Q: What is the target?

A: A response regulator transcription factor from Methylomicrobium lacus, possibly just one domain of it. The binder is a nanobody.

Q: The target sequence is: MDNECIVFLVDDNEVIRDSLSLSLRLAGFTIETYASGPDFLNAYGEYRPGCLLIDLHMPRMNGLEVQQELNRRNIQMPIIFMTGYGTAQDATASLKAGAVDFLIKPISGSILYARIHDALSQVCPTHTVPARRLQRK

The starting nanobody, numbered sequentially rather than by an antibody scheme, is: QVQLQESGGGLVQPGGSLRLSCAASGSDIKDKEAGWYRQAPGKQREPVAISLDEDVNLYAEPVKGRFTISRDNAQNKVYLQMNSLKPEDTAVYYCWLLDWARRSRSWGQGTQVTVSS

Predicted structure:
Amino acid sequence: MDNECIVFLVDDNEVIRDSLSLSLRLAGFTIETYASGPDFLNAYGEYRPGCLLIDLHMPRMNGLEVQQELNRRNIQMPIIFMTGYGTAQDATASLKAGAVDFLIKPISGSILYARIHDALSQVCPTHTVPARRLQRK
Amino acid sequence: QVQLQESGGGLVQPGGSLRLSCAASGSDIKDKEAGWYRQAPGKQREPVAISLDEDVNLYAEPVKGRFTISRDNAQNKVYLQMNSLKPEDTAVYYCWLLDWARRSRSWGQGTQVTVSS
């Protein structure tokens, strides 16, 4: 029995978290949501295939600190940062530490879905990743 | 302050059609996510359709192929075209708008759709 390929969404804002999880579920992705870095890290435990979609600026433990902890645990998970704003320094630090992408909100839905699809395709069996969908053309 | 006003609900027979409209004021809908939820009596609110941007629309499975979400940025409106309506579609339909910059979602007071013989 194959493990599900999961998008892990970490954002301290309930409205953003609810809206993104809804749209990602409607697009066919399997989602787990967390309100904080520590909650995600405690629940994750051992490796489960997927990608991390995480807000950079959060209280107590920011997105870069979560990335650092995953690296310390030797967990090779694609990480996509999403933020309402960010600096060139934030983007450089995240990519240097191994993030696969750094996106500034608001993000086009088609761009976000393509980036998630590509990240999942790097680590998940093809049959567990939702096909890229175009709305009826 | 963002205000959303739905209209276009009503009583319709099974198989019929309705077009819901959501007029936004206090904010442009351009570059924002907009969508529709519905809530039937005694049930939890459930998603119906999302317009992520001008190019990407998403639909909940029960309405796929029957409902179409659209937007008119010039008139600042979001629409839900509902075709082939079923009694199970009976609900109050709520429009919403997500503002990424304010990290908030605004929603309207709802419009009743009743599908009955």

Where does it sit?

A: Against the target helix running from about Val15 to Ala27, the loop around Lys105, and the helix beginning at Gly109. All structures and binding effects here are computed, and none has been checked by experiment.

Q: What happens with serine in place of the nanobody's Glu33 and lysine in place of Ile50?

A: Predicted affinity falls sharply. Glu33 only grazes target Ser23, whereas Ile50 rests against target Leu22, Ser23 and Leu26. A charge on that greasy patch may be costly, but the mutant yields no reliable pose, and neither swap can be singled out. The starting design remains the current lead.

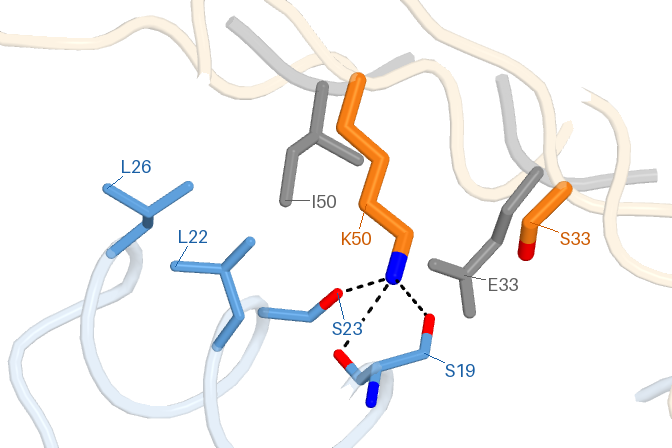
Lys50 and Ser33 near target Leu22, Ser23 and Leu26, with old side chains gray, new ones orange and target residues blue. These views use one predicted model apiece and draw its polar contacts as dashes; the description keeps to bonds found in a majority of the models.

Q: And proline in place of Arg103, in CDR3?

A: Predicted binding is essentially unchanged, so the lead stands. Proline still touches target Asn13 and Ile16 but lacks arginine's backbone hydrogen bond to Asn13, suggesting that arginine adds little here.

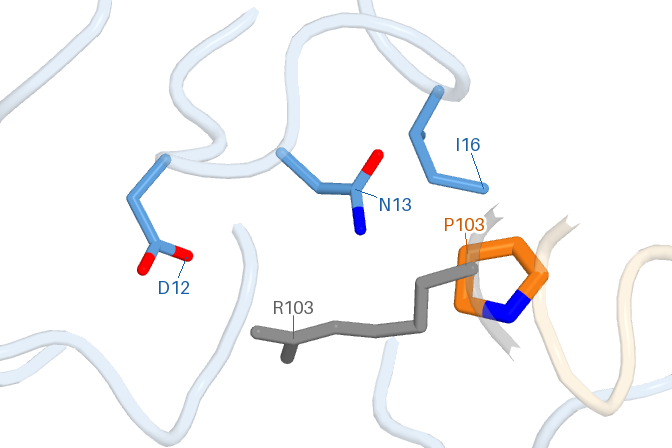
Proline at 103, beside target Asn13 and Ile16.

Q: What about methionine in place of Trp100, with glutamate in place of Arg103?

A: Predicted affinity rises, and this mutant becomes the current lead. Met100 keeps tryptophan's contacts with target Leu20, Met82 and Lys105, losing Ile16. Glu103 hydrogen-bonds to target Asn13 and forms a salt bridge with Lys105, although it approaches the target's like-charged Asp11 and Asp55. The bridge is a plausible source of the gain, but the swaps come together.

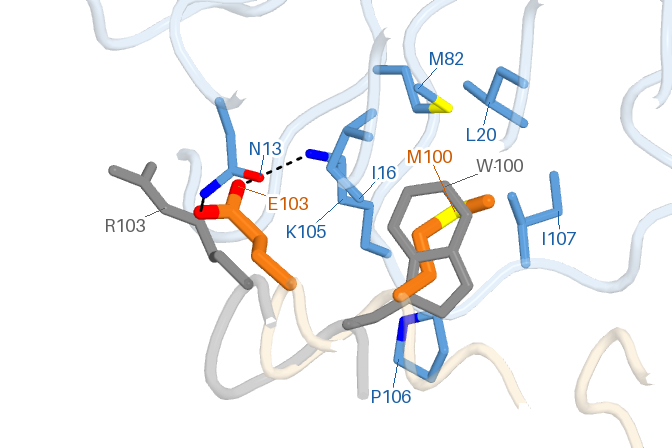
Met100 and Glu103, with target Asn13, Ile16, Leu20, Met82 and Lys105.

Q: Tyrosine in place of the nanobody's Arg105?

A: The predicted effect is strongly negative, and arginine stays. Its hydrogen bond to target Ser19 gives way to simple packing. That alone hardly explains such a drop; removing a positive charge near target Asp18 may contribute.

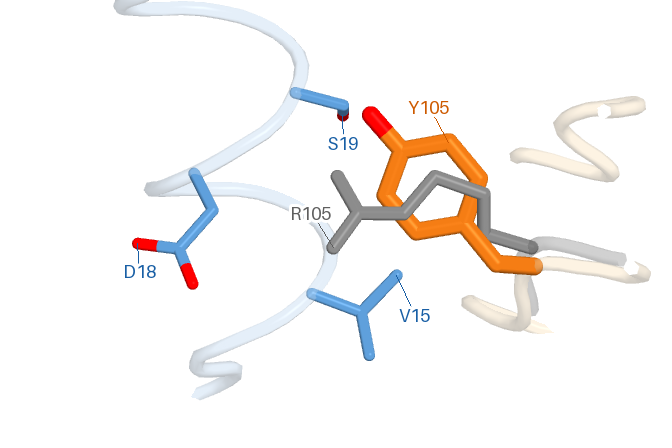
Tyrosine at 105, near target Val15, Asp18 and Ser19.

Q: How does tyrosine in place of Glu33, in CDR1, fare?

A: It is predicted to bind more tightly and takes over as the current lead. Glutamate merely brushes target Ser19 and Ser23, while tyrosine lies against target Gly109 and hydrogen-bonds to the backbone of Ile107. This apparently outweighs the contacts that the nanobody's Pro47 and Ile50 lose with target Leu22.

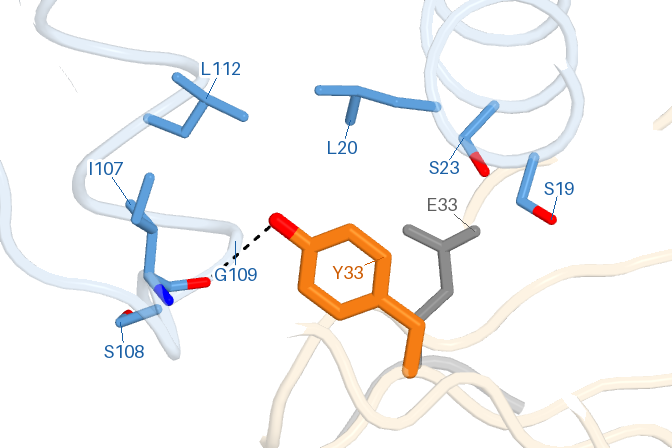
Tyrosine at 33, with target Ser23, Ile107 and Gly109.

Q: Serine in place of the nanobody's Asp55, plus tyrosine in place of Glu103?

A: Predicted binding is reduced, so neither is kept. Position 55 stays at the fringe, near target Ser110. Tyr103 still touches target Asn13 and Ile16 but gives up the hydrogen bond and the Lys105 salt bridge, making it the likelier cause.

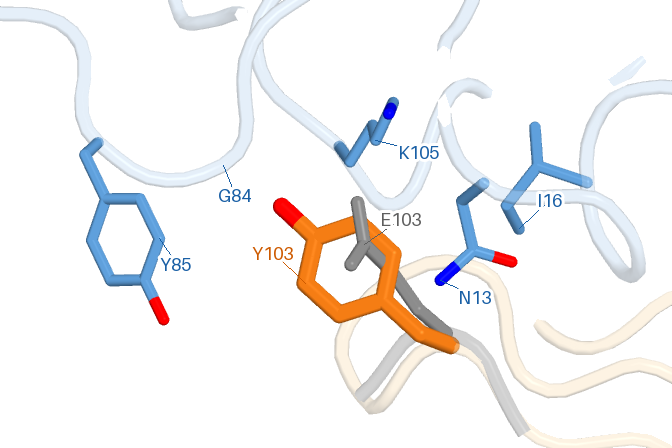
Tyrosine at 103, near target Asn13, Ile16 and Lys105.

Q: What does threonine in place of Leu98 do?

A: Predicted affinity falls, and leucine stays. Both touch target Ser19, and threonine even adds a hydrogen bond to it. Perhaps hydrophobic bulk is worth more in this part of CDR3 than a polar link.

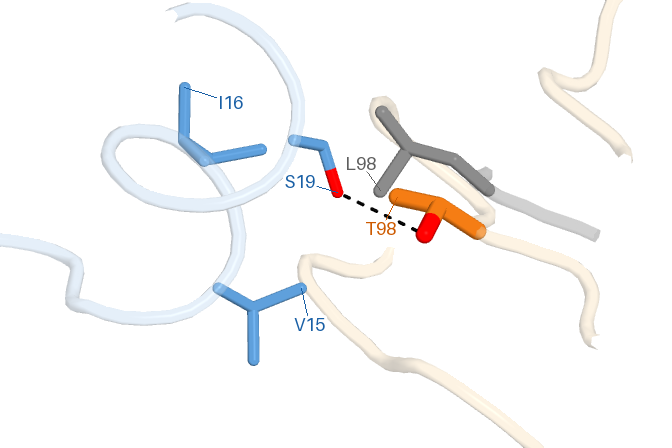
Threonine at 98, with target Val15, Ile16 and Ser19.

Q: And glutamate in place of Asp53, with tryptophan in place of Met100?

A: The predicted effect is about neutral, leaving the lead as it is. Glu53 keeps hydrogen bonds to target Ser108, Ser110 and the Gly109 backbone, but loses one to the Ser110 backbone. Trp100 adds target Pro106 to methionine's contacts, while the nanobody's Arg105 loses its bond to target Ser19. Gains and losses may cancel.

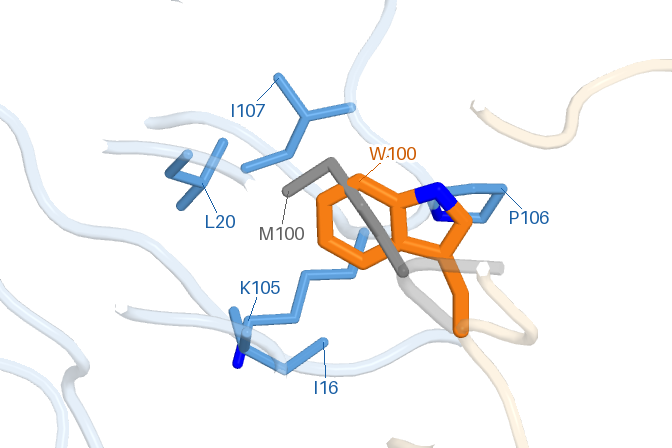
Tryptophan at 100, with target Ile16, Lys105, Pro106 and Ile107.

Q: Methionine in place of Tyr33?

A: This mutant is predicted to bind more weakly, so tyrosine is retained. Methionine reaches target Leu20 but loses the Gly109 contact and the hydrogen bond to the Ile107 backbone. The nanobody's Asp53 also loses its bond to target Gly109. Tyrosine's ring and hydroxyl seem better suited to this exposed backbone.

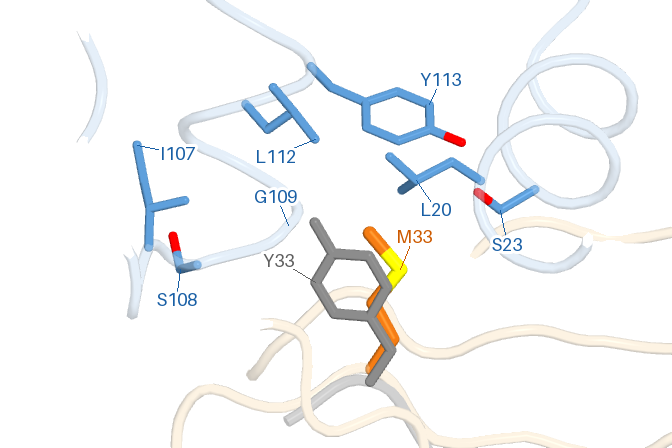
Methionine at 33, near target Leu20, Ile107 and Gly109.

Q: What about threonine in place of Leu58, in CDR2?

A: Predicted affinity hardly moves, and the lead holds. The shorter side chain keeps target Leu26 and Ala27 but no longer reaches Ser23. Elsewhere, the nanobody's Arg105 gains a salt bridge with target Asp18, while Asp53 loses its bond to target Ser108.

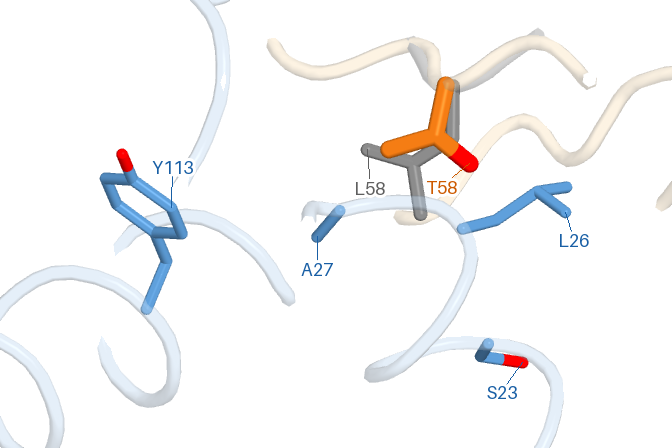
Threonine at 58, with target Ser23, Leu26 and Ala27.

Q: Leucine in place of Ile50?

A: Predicted binding is improved, making this the current lead. Both residues touch target Ser23 and Leu26, so the direct contacts don't explain it. The different branching may let neighbors settle: the nanobody's Tyr33, Leu52 and Met100 gain target Leu20, Ser23 and Pro106, respectively, though hydrogen bonds to target Ser108 and Ser19 disappear.

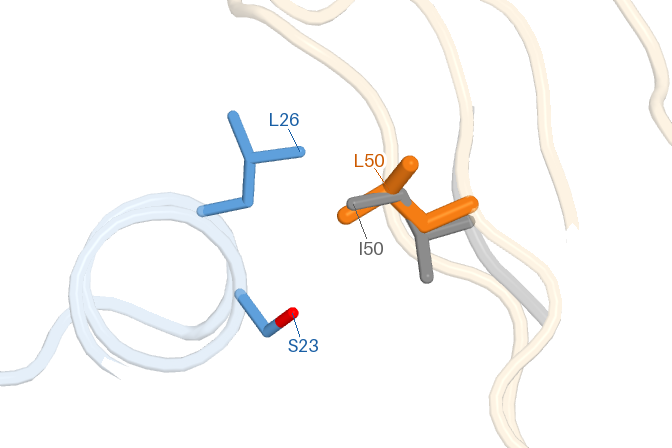
Leucine at 50, beside target Ser23 and Leu26.

Q: Glutamate in place of Asp31, together with tyrosine in place of Glu103?

A: The predicted effect is negative, and both are dropped. Either acid at 31 only skims target Pro106. Tyr103 again forfeits the Asn13 hydrogen bond and Lys105 salt bridge on the target, and a second decline with a different partner swap strengthens the suspicion that these matter.

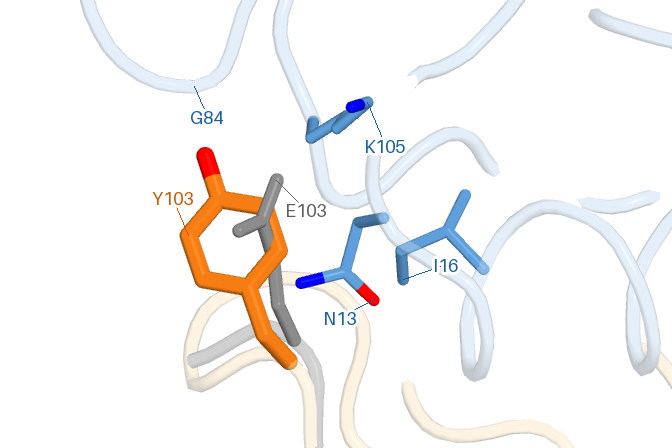
Tyrosine at 103, with target Asn13, Ile16, Gly84 and Lys105.

Q: Arginine in place of Tyr59?

A: Predicted binding stays much the same, as does the lead. Both side chains have only a glancing contact with target Leu26, which probably leaves little to gain or lose.

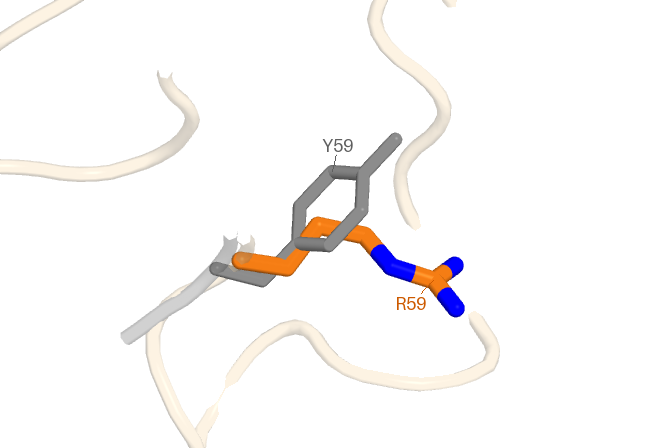
Arginine at 59, with no target residue close enough to be drawn.

Q: What about phenylalanine in place of both Val56 and Leu98?

A: Predicted affinity rises, and this mutant becomes the current lead. Phe56 adds target Gly109 to valine's contacts with Ser110 and Tyr113. Phe98 spreads from target Ser19 onto Val15, Ile16 and Leu20, a hydrophobic surface suited to a ring. The nanobody's Leu52 gains a backbone-to-backbone hydrogen bond with target Gly109, though it and Leu58 lose target Tyr113. Either ring, or both, could be responsible.

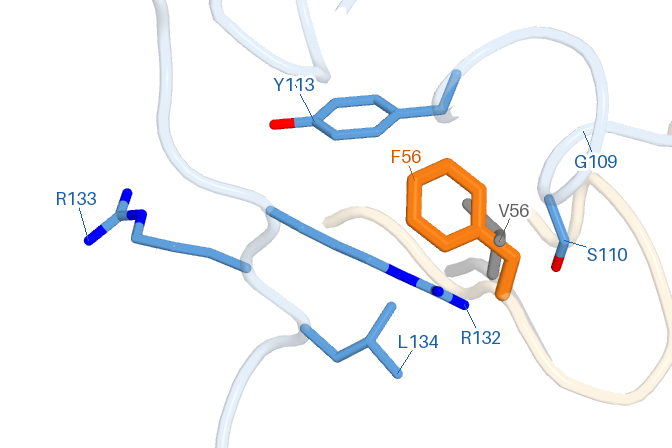
Phenylalanine at 56, with target Gly109, Ser110 and Tyr113.

Q: And tryptophan in place of Met100, with arginine in place of Glu103?

A: Predicted binding is reduced, and the lead is kept. Trp100 touches more of the target and hydrogen-bonds to its Ile107 backbone, but the nanobody's Tyr33 loses several contacts. Arg103 replaces the salt bridge with a like charge beside target Lys105. Since tryptophan appeared earlier in a neutral pair, arginine is the stronger suspect.

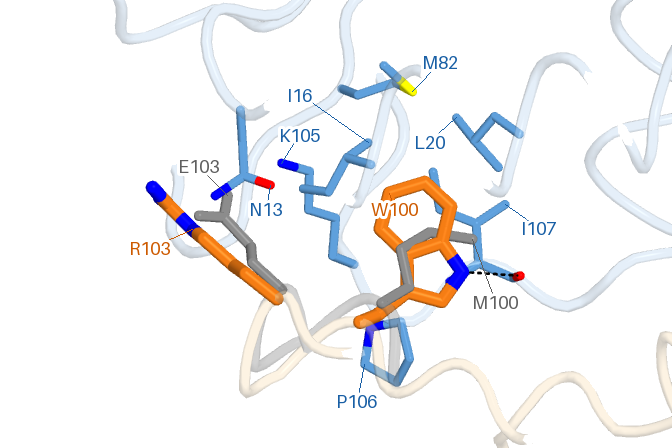
Trp100 and Arg103, near target Asn13, Ile16, Lys105 and Ile107.

Q: Which design comes out best overall?

A: The one carrying Tyr33, Leu50, Phe56, Phe98, Met100 and Glu103. It is predicted to bind far more tightly than the start, with a confidently modeled interface.

Its sequence is: QVQLQESGGGLVQPGGSLRLSCAASGSDIKDKYAGWYRQAPGKQREPVALSLDEDFNLYAEPVKGRFTISRDNAQNKVYLQMNSLKPEDTAVYYCWLFDMARESRSWGQGTQVTVSS

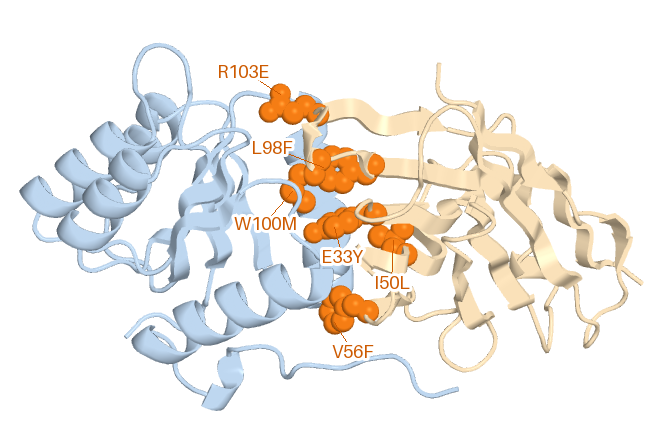
The whole final complex, target pale blue and nanobody pale orange, with side chains that differ from the start as orange spheres.

Q: What does this target want from a binder?

A: The predictions favor hydrophobic cover along its Val15 to Ala27 helix, with leucine at nanobody position 50 and a bulky residue such as phenylalanine at 98. Around target Ile107 to Tyr113, they favor tyrosine at 33 to bond with the backbone, and possibly a ring at 56, alongside the hydrogen bonds of the nanobody's Asp53. Charges are best paired: glutamate at 103 with target Lys105, and arginine at 105 with target Asp18. Positions 58 and 59 appear more tolerant, and 100 seems to accept methionine or tryptophan.

They disfavor methionine at 33, threonine at 98 and tyrosine at 105. Lysine at 50, and tyrosine or arginine at 103, also look worth avoiding, although that evidence comes from paired swaps.